Client: The target is the exodeoxyribonuclease 7 small subunit from Actinomycetota: MSESNKDIEAMSYEQARDELVKVVAELETGSVTLEKSMQLWERGEALANRCEKWLSGAREQLEKVSKTKKKGSE

The starting antibody Fv is: VH: QVQLVQSGAEVKKPGSSVKVSCKASGYTSKTYFISWVRQAPGQGLEYLGIIYRRYGEANYNEKFKGRVTITADKSTSTAYMELSSLRSEDTAVYYCARIPAFAGLDPDNYYVWGQGTMVTVSS VL: DVVMTQSPLSLPVTLGQPASISCRSSQSLLRSGGFTYLYWFQQRPGQSPRRLIYKVSNRFSGVPDRFSGSGSGTDFTLKISRVEAEDVGVYYCMQGPLSSPTFGQGTKLEIK

Structure prediction before any mutation:
């Protein structure tokens, strides 16, 4: 198990999303101890944040393109 | 929207036990933790223990010296907290709170509190 | 155990004025993945605690934007930009939420 979830900082959106699905599945169907479930909870939080960071970056890029179109049109 | 409904108030004698229930209702996932917290009159909040509903294993605040037992009934979406060997200083409102396994994906259901259960311990 | 220390413990405020509540932890709350699991709850008189702020600065749904949270490491602050009568109550910070959560002593906010 990762000591600090530091590996997540380098993940792409797809990598983070795919592992988040696995974390969810393990919490739902796996036979895990309470300690493991708390570790999975923290990892899931970090993965979800990574996904949100990617989506937030995409939204900023779309807003930048929208401003450029407004400035250059008309 | 998730609601946590707790059992009604109890008046107990010293040395007895109390069992408080906490039932989740609404759009409820089966993957969540229930945390138990109490508040003595005029005092702050004190953690008792936590259970992962899916697995049924609990962890406890060491302060309670094995007097607390937390369980869950998967079929009824109900968690229970039992406090034994009651003392007058156990007089408090007992709360449950829900923490979903996927809190970052479901913040609207994160740390929802029950209404509280008053437990009065008196002779 | 992580000790959470709030100040002030009693906070009388004039309606419409700002309020600031400090919470200090005995050790850094920074966790793996860069998150800090610091929460604020509001407890109005006679009510159960109400969730207010999660992970330092994120407002729960339905929390007015006059509430804001900030801080890092061991020092955190809850601010109310303009206090309203409905804000009367006790405010608690908490670290956790899963492994051995601990609460500050509470700050009682009153209208003077």
């Amino acid at each position: 198990m990762s000591e600090s979830n530091k590996d997540i900082e380098a993940m792409s959106y797809e990598q983070a999303r795919d592992e988040l699905v696995k974390v969810v599945a393990e919490l739902e169907t796996g036979s895990v101890t309470l300690e493991k479930s708390m570790q999975l909870w923290e990892r899931g939080e970090a993965l979800a944040n990574r996904c949100e960071k990617w989506l937030s970056g995409a939204r900023e890029q779309l807003e930048k393109v929208s401003k450029t179109k407004k400035k250059g049109s008309e | 929207q998730v609601q946590l409904v707790q059992s009604g108030a109890e008046v107990k004698k010293p040395g007895s036990s109390v069992k408080v229930s906490c039932k989740a209702s609404g759009y409820t996932s089966k993957t969540y933790f229930i945390s138990w917290v109490r508040q003595a009159p005029g005092q702050g909040l004190e953690y008792l223990g936590i259970i992962y509903r899916r697995y049924g294993e609990a962890n406890y605040n060491e302060k309670f010296k094995g007097r607390v037992t937390i369980t869950a009934d998967k079929s009824t979406s109900t968690a229970y907290m039992e406090l034994s060997s009651l003392r007058s200083e156990d007089t408090a409102v007992y709360y449950c709170a829900r923490i979903p396994a996927f809190a970052g994906l479901d913040p609207d259901n994160y740390y929802v509190w029950g209404q509280g259960t008053m437990v009065t311990v008196s002779s | 155990d992580v000790v959470m220390t709030q100040s002030p413990l009693s906070l009388p405020v004039t309606l419409g004025q700002p309020a600031s509540i400090s919470c200090r932890s005995s050790q850094s709350l920074l966790r793996s993945g860069g998150f800090t699991y610091l929460y604020w709850f509001q407890q109005r008189p006679g009510q159960s605690p109400r969730r207010l702020i999660y992970k330092v600065s994120n407002r729960f749904s339905g929390v007015p934007d006059r509430f804001s949270g900030s801080g890092s490491g061991t020092d955190f602050t809850l601010k109310i930009s303009r206090v309203e009568a409905e804000d009367v109550g006790v405010y608690y910070c908490m670290q956790g939420p899963l492994s051995s959560p601990t609460f500050g002593q509470g700050t009682k906010l009153e209208i003077k």

Consultant: Every structure and binding effect we discuss is computed rather than measured.

Client: Numbering each chain sequentially, the first trial puts glutamine in place of heavy Arg54, which touches target Glu28 and hydrogen-bonds to its backbone. Does that make a better binder?

Consultant: Yes, it is predicted to, and this becomes the incumbent, our best so far. Glutamine keeps the hydrogen bond and lies against target Gly30, suggesting that a neutral donor suffices here.

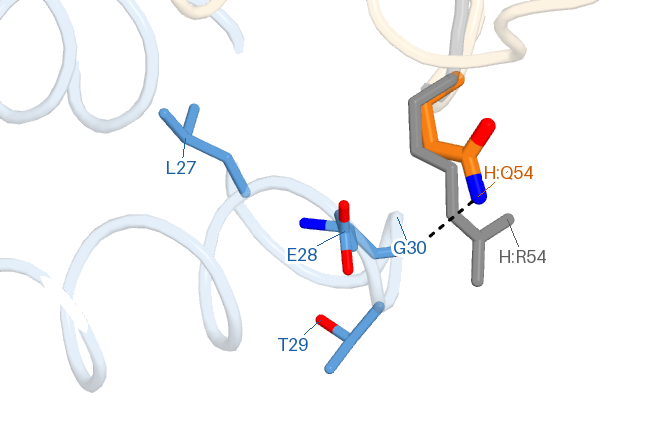
Glutamine (orange) in place of heavy Arg54 (gray), with target Leu27 through Gly30 (blue). Each close-up shows one of several predicted models, with close polar atoms joined by dashes; the text goes by what most predictions agree on, which may be fewer bonds.

Client: Heavy Phe102 touches target Val24 and Leu27, and light Leu98 touches target Met38 and Trp41. Are tyrosine in place of Phe102 and arginine in place of Leu98 likely to harm binding together?

Consultant: Yes, the pair is predicted to be harmful. No reliable bound arrangement emerges. Both mutations add polarity at hydrophobic contacts, but their effects can't be separated.

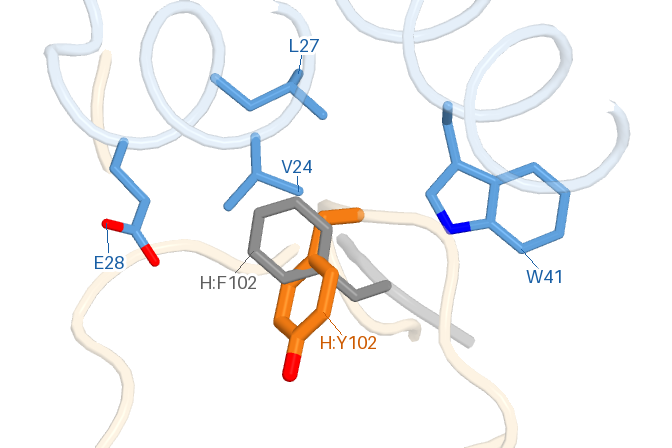
Tyrosine in place of heavy Phe102, with target Val24, Leu27, Glu28 and Trp41.

Client: Light Phe35 rests on target Glu45, Ala46 and Asn49. Is binding preserved with isoleucine in its place?

Consultant: Preserved and improved, by prediction, so isoleucine joins the incumbent. It meets the same residues, while light Tyr37 gains contact with target Glu45. A smaller hydrophobic group may let the loop settle better against the helix.

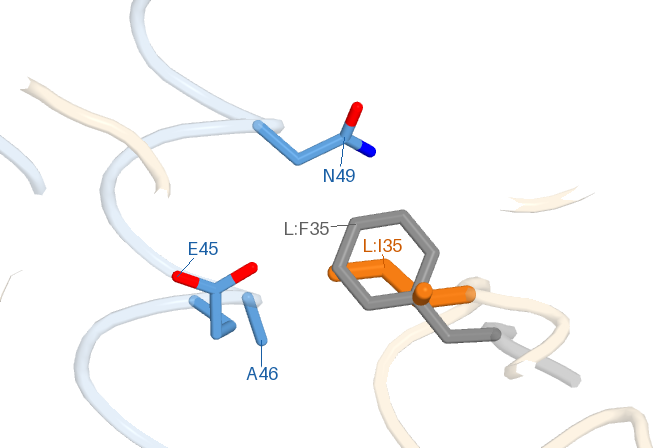
Isoleucine in place of light Phe35, with target Glu45, Ala46 and Asn49.

Client: Light Tyr37 contacts target Trp41, Glu42 and Glu45. Does histidine in its place improve recognition?

Consultant: No, predicted recognition worsens. Histidine retains target Trp41 and Glu45 but loses Glu42, probably because its smaller ring covers less of the helix.

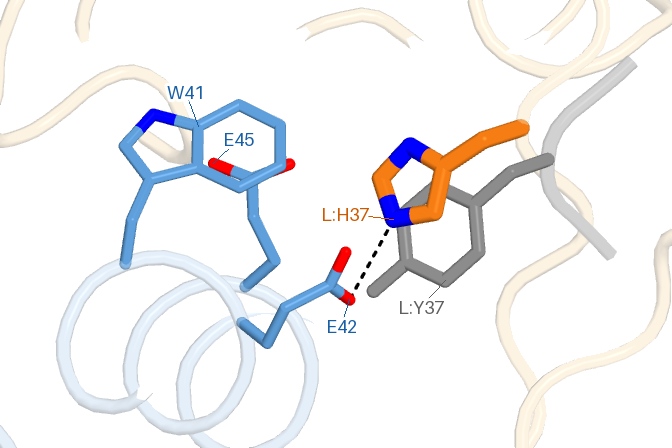
Histidine in place of light Tyr37, with target Trp41, Glu42 and Glu45.

Client: Take serine in place of heavy Ala101, which grazes target Leu27 and Trp41, plus lysine in place of light Leu98, which lies against target Met38 and Trp41. Is the target held more firmly?

Consultant: No, far less firmly in the prediction. Serine rests on target Leu27, lysine finds no lasting partner, and heavy Phe102 trades target Glu28 for Leu20. Losing leucine's hydrophobic contacts could explain it, though this pair alone can't establish that.

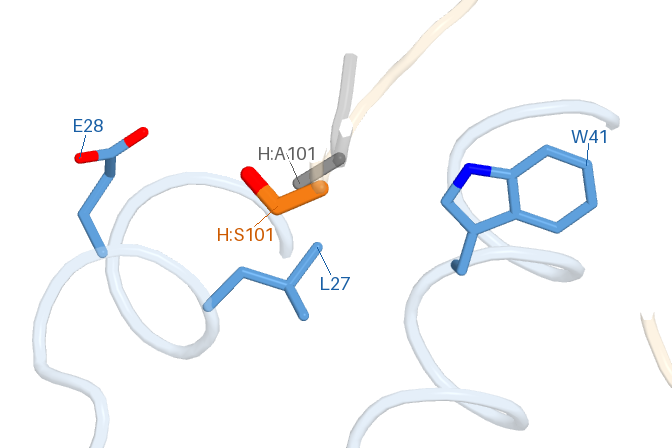
Serine in place of heavy Ala101, with target Leu27, Glu28 and Trp41.

Client: Heavy Phe33 covers target Leu34, Ser37 and Trp41, while heavy Glu57 brushes that leucine. Do glutamine in place of Phe33 and phenylalanine in place of Glu57 make a better binder?

Consultant: No, a far worse one is predicted, with no dependable placement on the target. Removing an aromatic ring from a largely hydrophobic patch is a plausible cause, but either mutation could contribute.

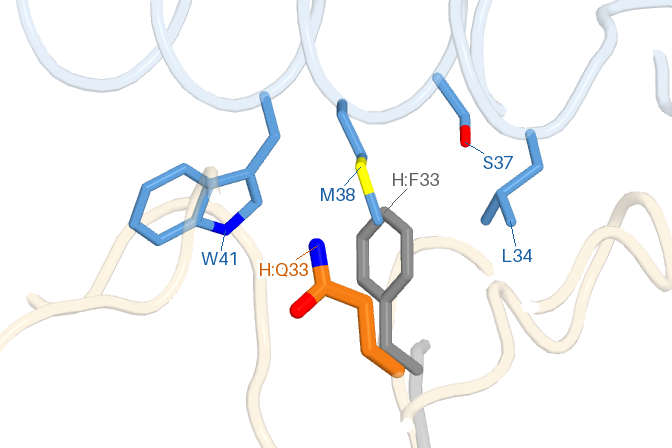
Glutamine in place of heavy Phe33, overlaid on the incumbent's pose, with target Leu34, Ser37, Met38 and Trp41.

Client: Is glycine in place of light Tyr37, the ring against target Trp41, Glu42 and Glu45, likely to be harmful?

Consultant: Yes, computed binding is worse. Glycine makes no consistent target contact. As with histidine, tyrosine's reach seems to be missed.

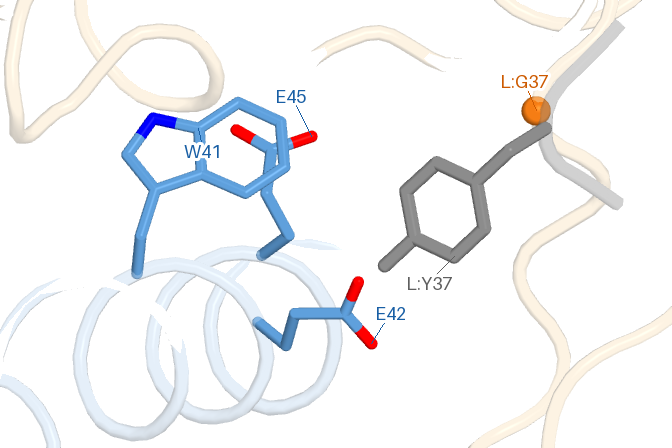
Glycine in place of light Tyr37, with target Trp41, Glu42 and Glu45.

Client: Light Tyr39 only skims target Trp41. Is binding preserved with alanine in its place?

Consultant: Yes, predicted binding is essentially preserved, and the incumbent stays. Alanine falls short of the target, and the salt bridge from light Lys55 to target Glu45 disappears. Apparently neither that bridge nor this ring is essential.

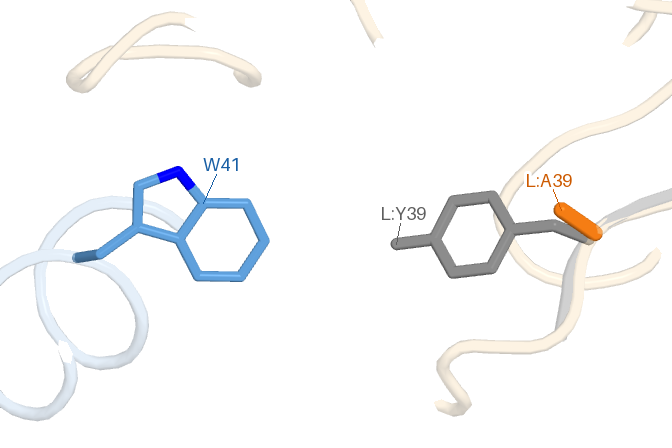
Alanine in place of light Tyr39, with target Trp41.

Client: Light Gly34 just reaches target Glu9. Does asparagine in its place improve recognition?

Consultant: No, modelled recognition worsens. Asparagine grazes target Glu9 and Asn49, and heavy Ala103 gains a backbone hydrogen bond to target Glu45. The contacts don't explain the decline.

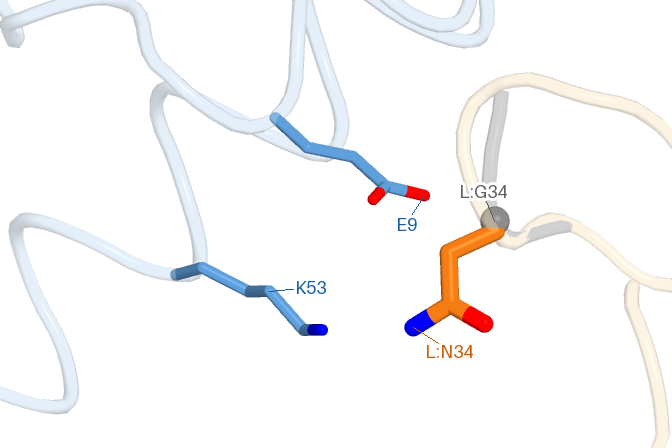
Asparagine in place of light Gly34, with target Glu9 and Lys53.

Client: Light Gly33 brushes target Asn5, Glu9 and Ala46. I'm curious whether aspartate in its place holds the target more firmly than the incumbent does.

Consultant: No, far less firmly, by prediction. Aspartate presses against target Asn5 and Ala46, while light Tyr37 loses target Glu42. Crowding and repulsion from nearby target glutamates may both contribute.

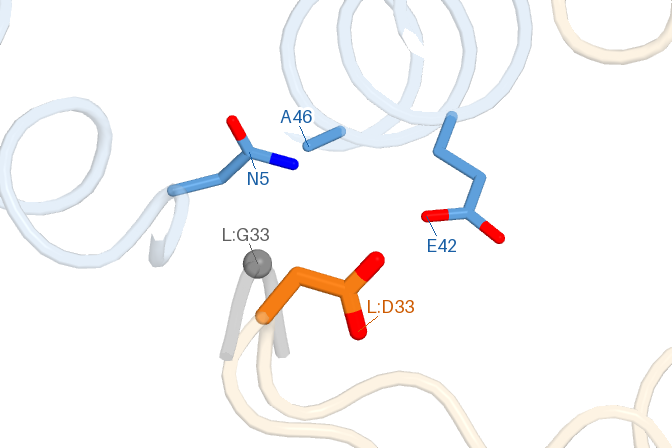
Aspartate in place of light Gly33, with target Asn5, Glu42 and Ala46.

Client: Heavy Ala103 sits against target Trp41. Does serine in its place make a better binder?

Consultant: No, predicted binding is about the same, so alanine stays. Serine exchanges the tryptophan contact for a hydrogen bond to target Glu45, and the gain may offset the loss.

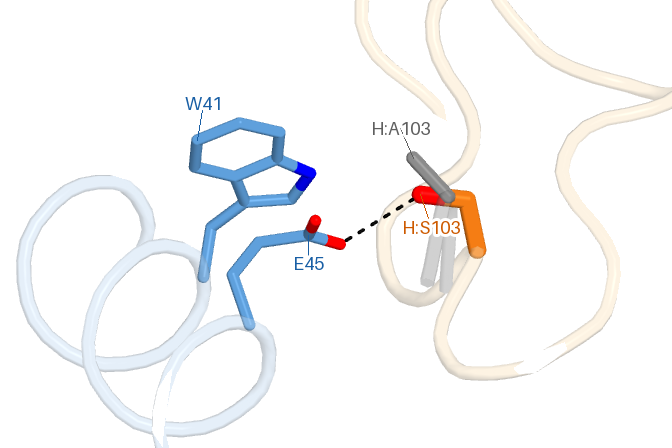
Serine in place of heavy Ala103, with target Trp41 and Glu45.

Client: Light Arg31 forms a salt bridge with target Glu42. Is valine in its place likely to be harmful?

Consultant: Yes, weaker binding is expected. Valine has no stable target contact, and light Tyr37 also loses target Glu42. Gains elsewhere apparently can't replace the charge pairing.

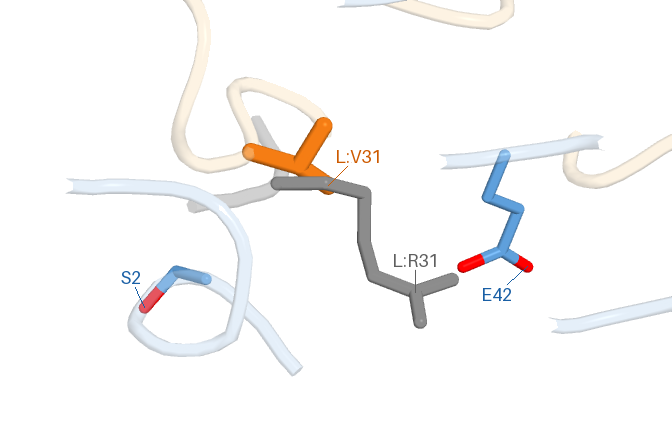
Valine in place of light Arg31, with target Ser2 and Glu42.

Client: Is binding preserved with tryptophan in place of light Gly33, which skims target Asn5, Glu9 and Ala46?

Consultant: No, predicted binding is reduced, although tryptophan lies against target Asn5, Glu42 and Ala46. Since aspartate also loses, this loop may depend on glycine's small size or backbone freedom.

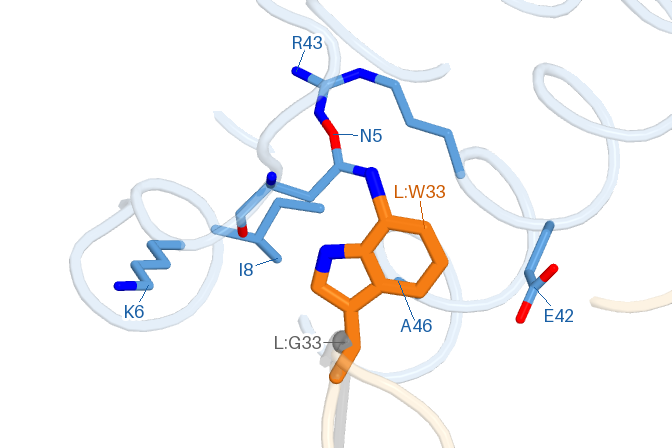
Tryptophan in place of light Gly33, with target residues including Asn5, Glu42 and Ala46.

Client: Light Arg31 pairs with target Glu42, and light Tyr37 spans target Trp41, Glu42 and Glu45. Do histidine in place of Arg31 and threonine in place of Tyr37 improve recognition?

Consultant: No, computed recognition is far worse. Neither shorter side chain keeps steady contact. The losses probably compound, consistent with the single mutations at both positions.

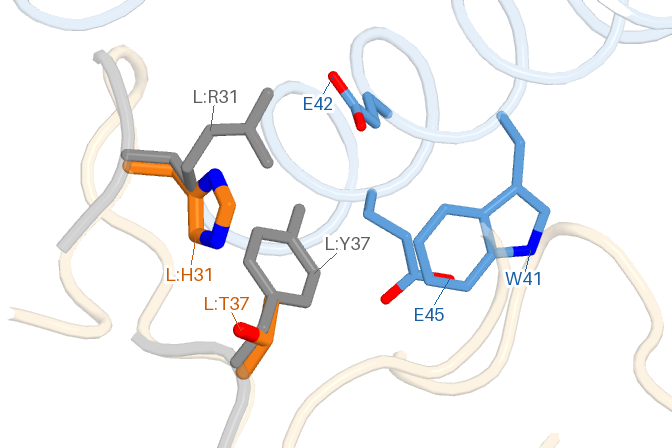
Threonine in place of light Tyr37 and histidine in place of light Arg31, with target Trp41, Glu42 and Glu45.

Client: What about serine alone in place of heavy Ala101, which grazes target Leu27 and Trp41? Is the target bound more firmly?

Consultant: No, about as firmly in the prediction, so the incumbent stands. Serine grazes the same residues. That points to lysine in place of light Leu98 as the main liability in their earlier pairing.

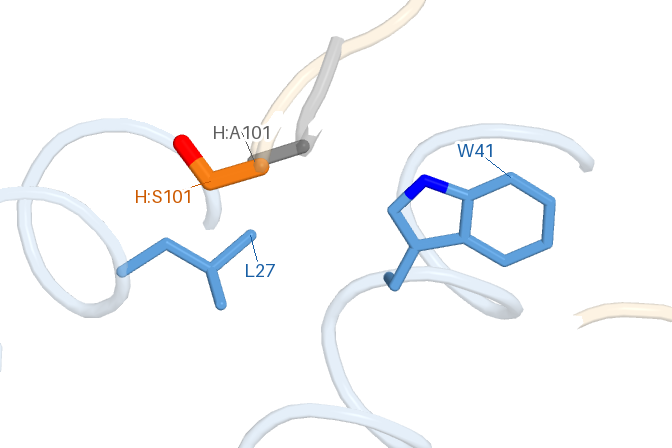
Serine in place of heavy Ala101, with target Leu27 and Trp41.

Client: Heavy Tyr55 lies along target Ser31, Val32 and Thr33, and heavy Asn59 brushes target Leu34. Do serine in place of Tyr55 and aspartate in place of Asn59 make a better binder?

Consultant: Yes, they are predicted to, and both enter the incumbent. Serine only skims target Gly30 and Val32, aspartate still brushes target Leu34, and heavy Ile50 gains contact with target Met38. The antibody loop may sit better, but neither mutation can take the credit alone.

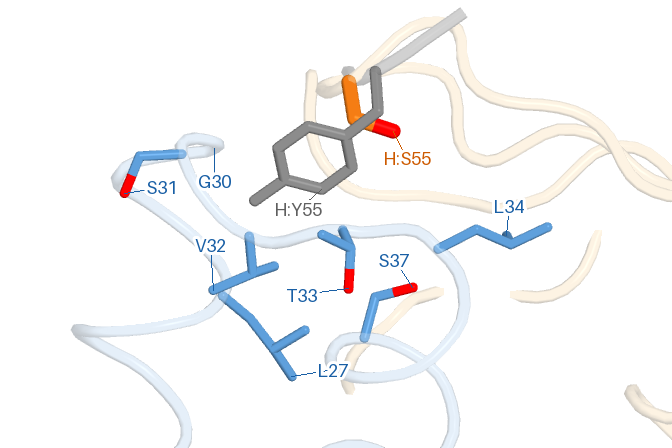
Serine in place of heavy Tyr55, with target Leu27, Gly30 through Leu34, and Ser37.

Client: Which design is best overall?

Consultant: The one with heavy Gln54, Ser55 and Asp59 and light Ile35. Its predicted binding is far better than the start's, with moderate confidence in the interface: VH: QVQLVQSGAEVKKPGSSVKVSCKASGYTSKTYFISWVRQAPGQGLEYLGIIYRQSGEADYNEKFKGRVTITADKSTSTAYMELSSLRSEDTAVYYCARIPAFAGLDPDNYYVWGQGTMVTVSS VL: DVVMTQSPLSLPVTLGQPASISCRSSQSLLRSGGITYLYWFQQRPGQSPRRLIYKVSNRFSGVPDRFSGSGSGTDFTLKISRVEAEDVGVYYCMQGPLSSPTFGQGTKLEIK

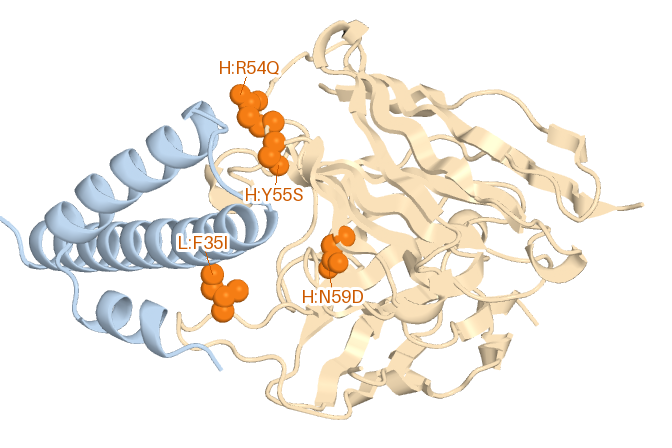
The final complex, with the target pale blue, the binder pale orange and side chains differing from the start as orange spheres.

Client: What does this target want from a binder?

Consultant: The predictions favor hydrophobic and aromatic cover around target Trp41. Light Tyr37 and Leu98 have the best support, alongside contacts from heavy Phe33, Ile99 and Tyr110. Heavy Phe102 extends that cover to target Val24 and Leu27, though both phenylalanines change only in paired trials.

They also favor a long, positive side chain at light 31 for target Glu42, isoleucine over phenylalanine at light 35, glutamine over arginine at heavy 54, and heavy Ser55 together with Asp59. They argue against shortening light Arg31 or Tyr37, putting positive charge at light 98, or replacing light Gly33 or Gly34, even when the replacement touches more of the target.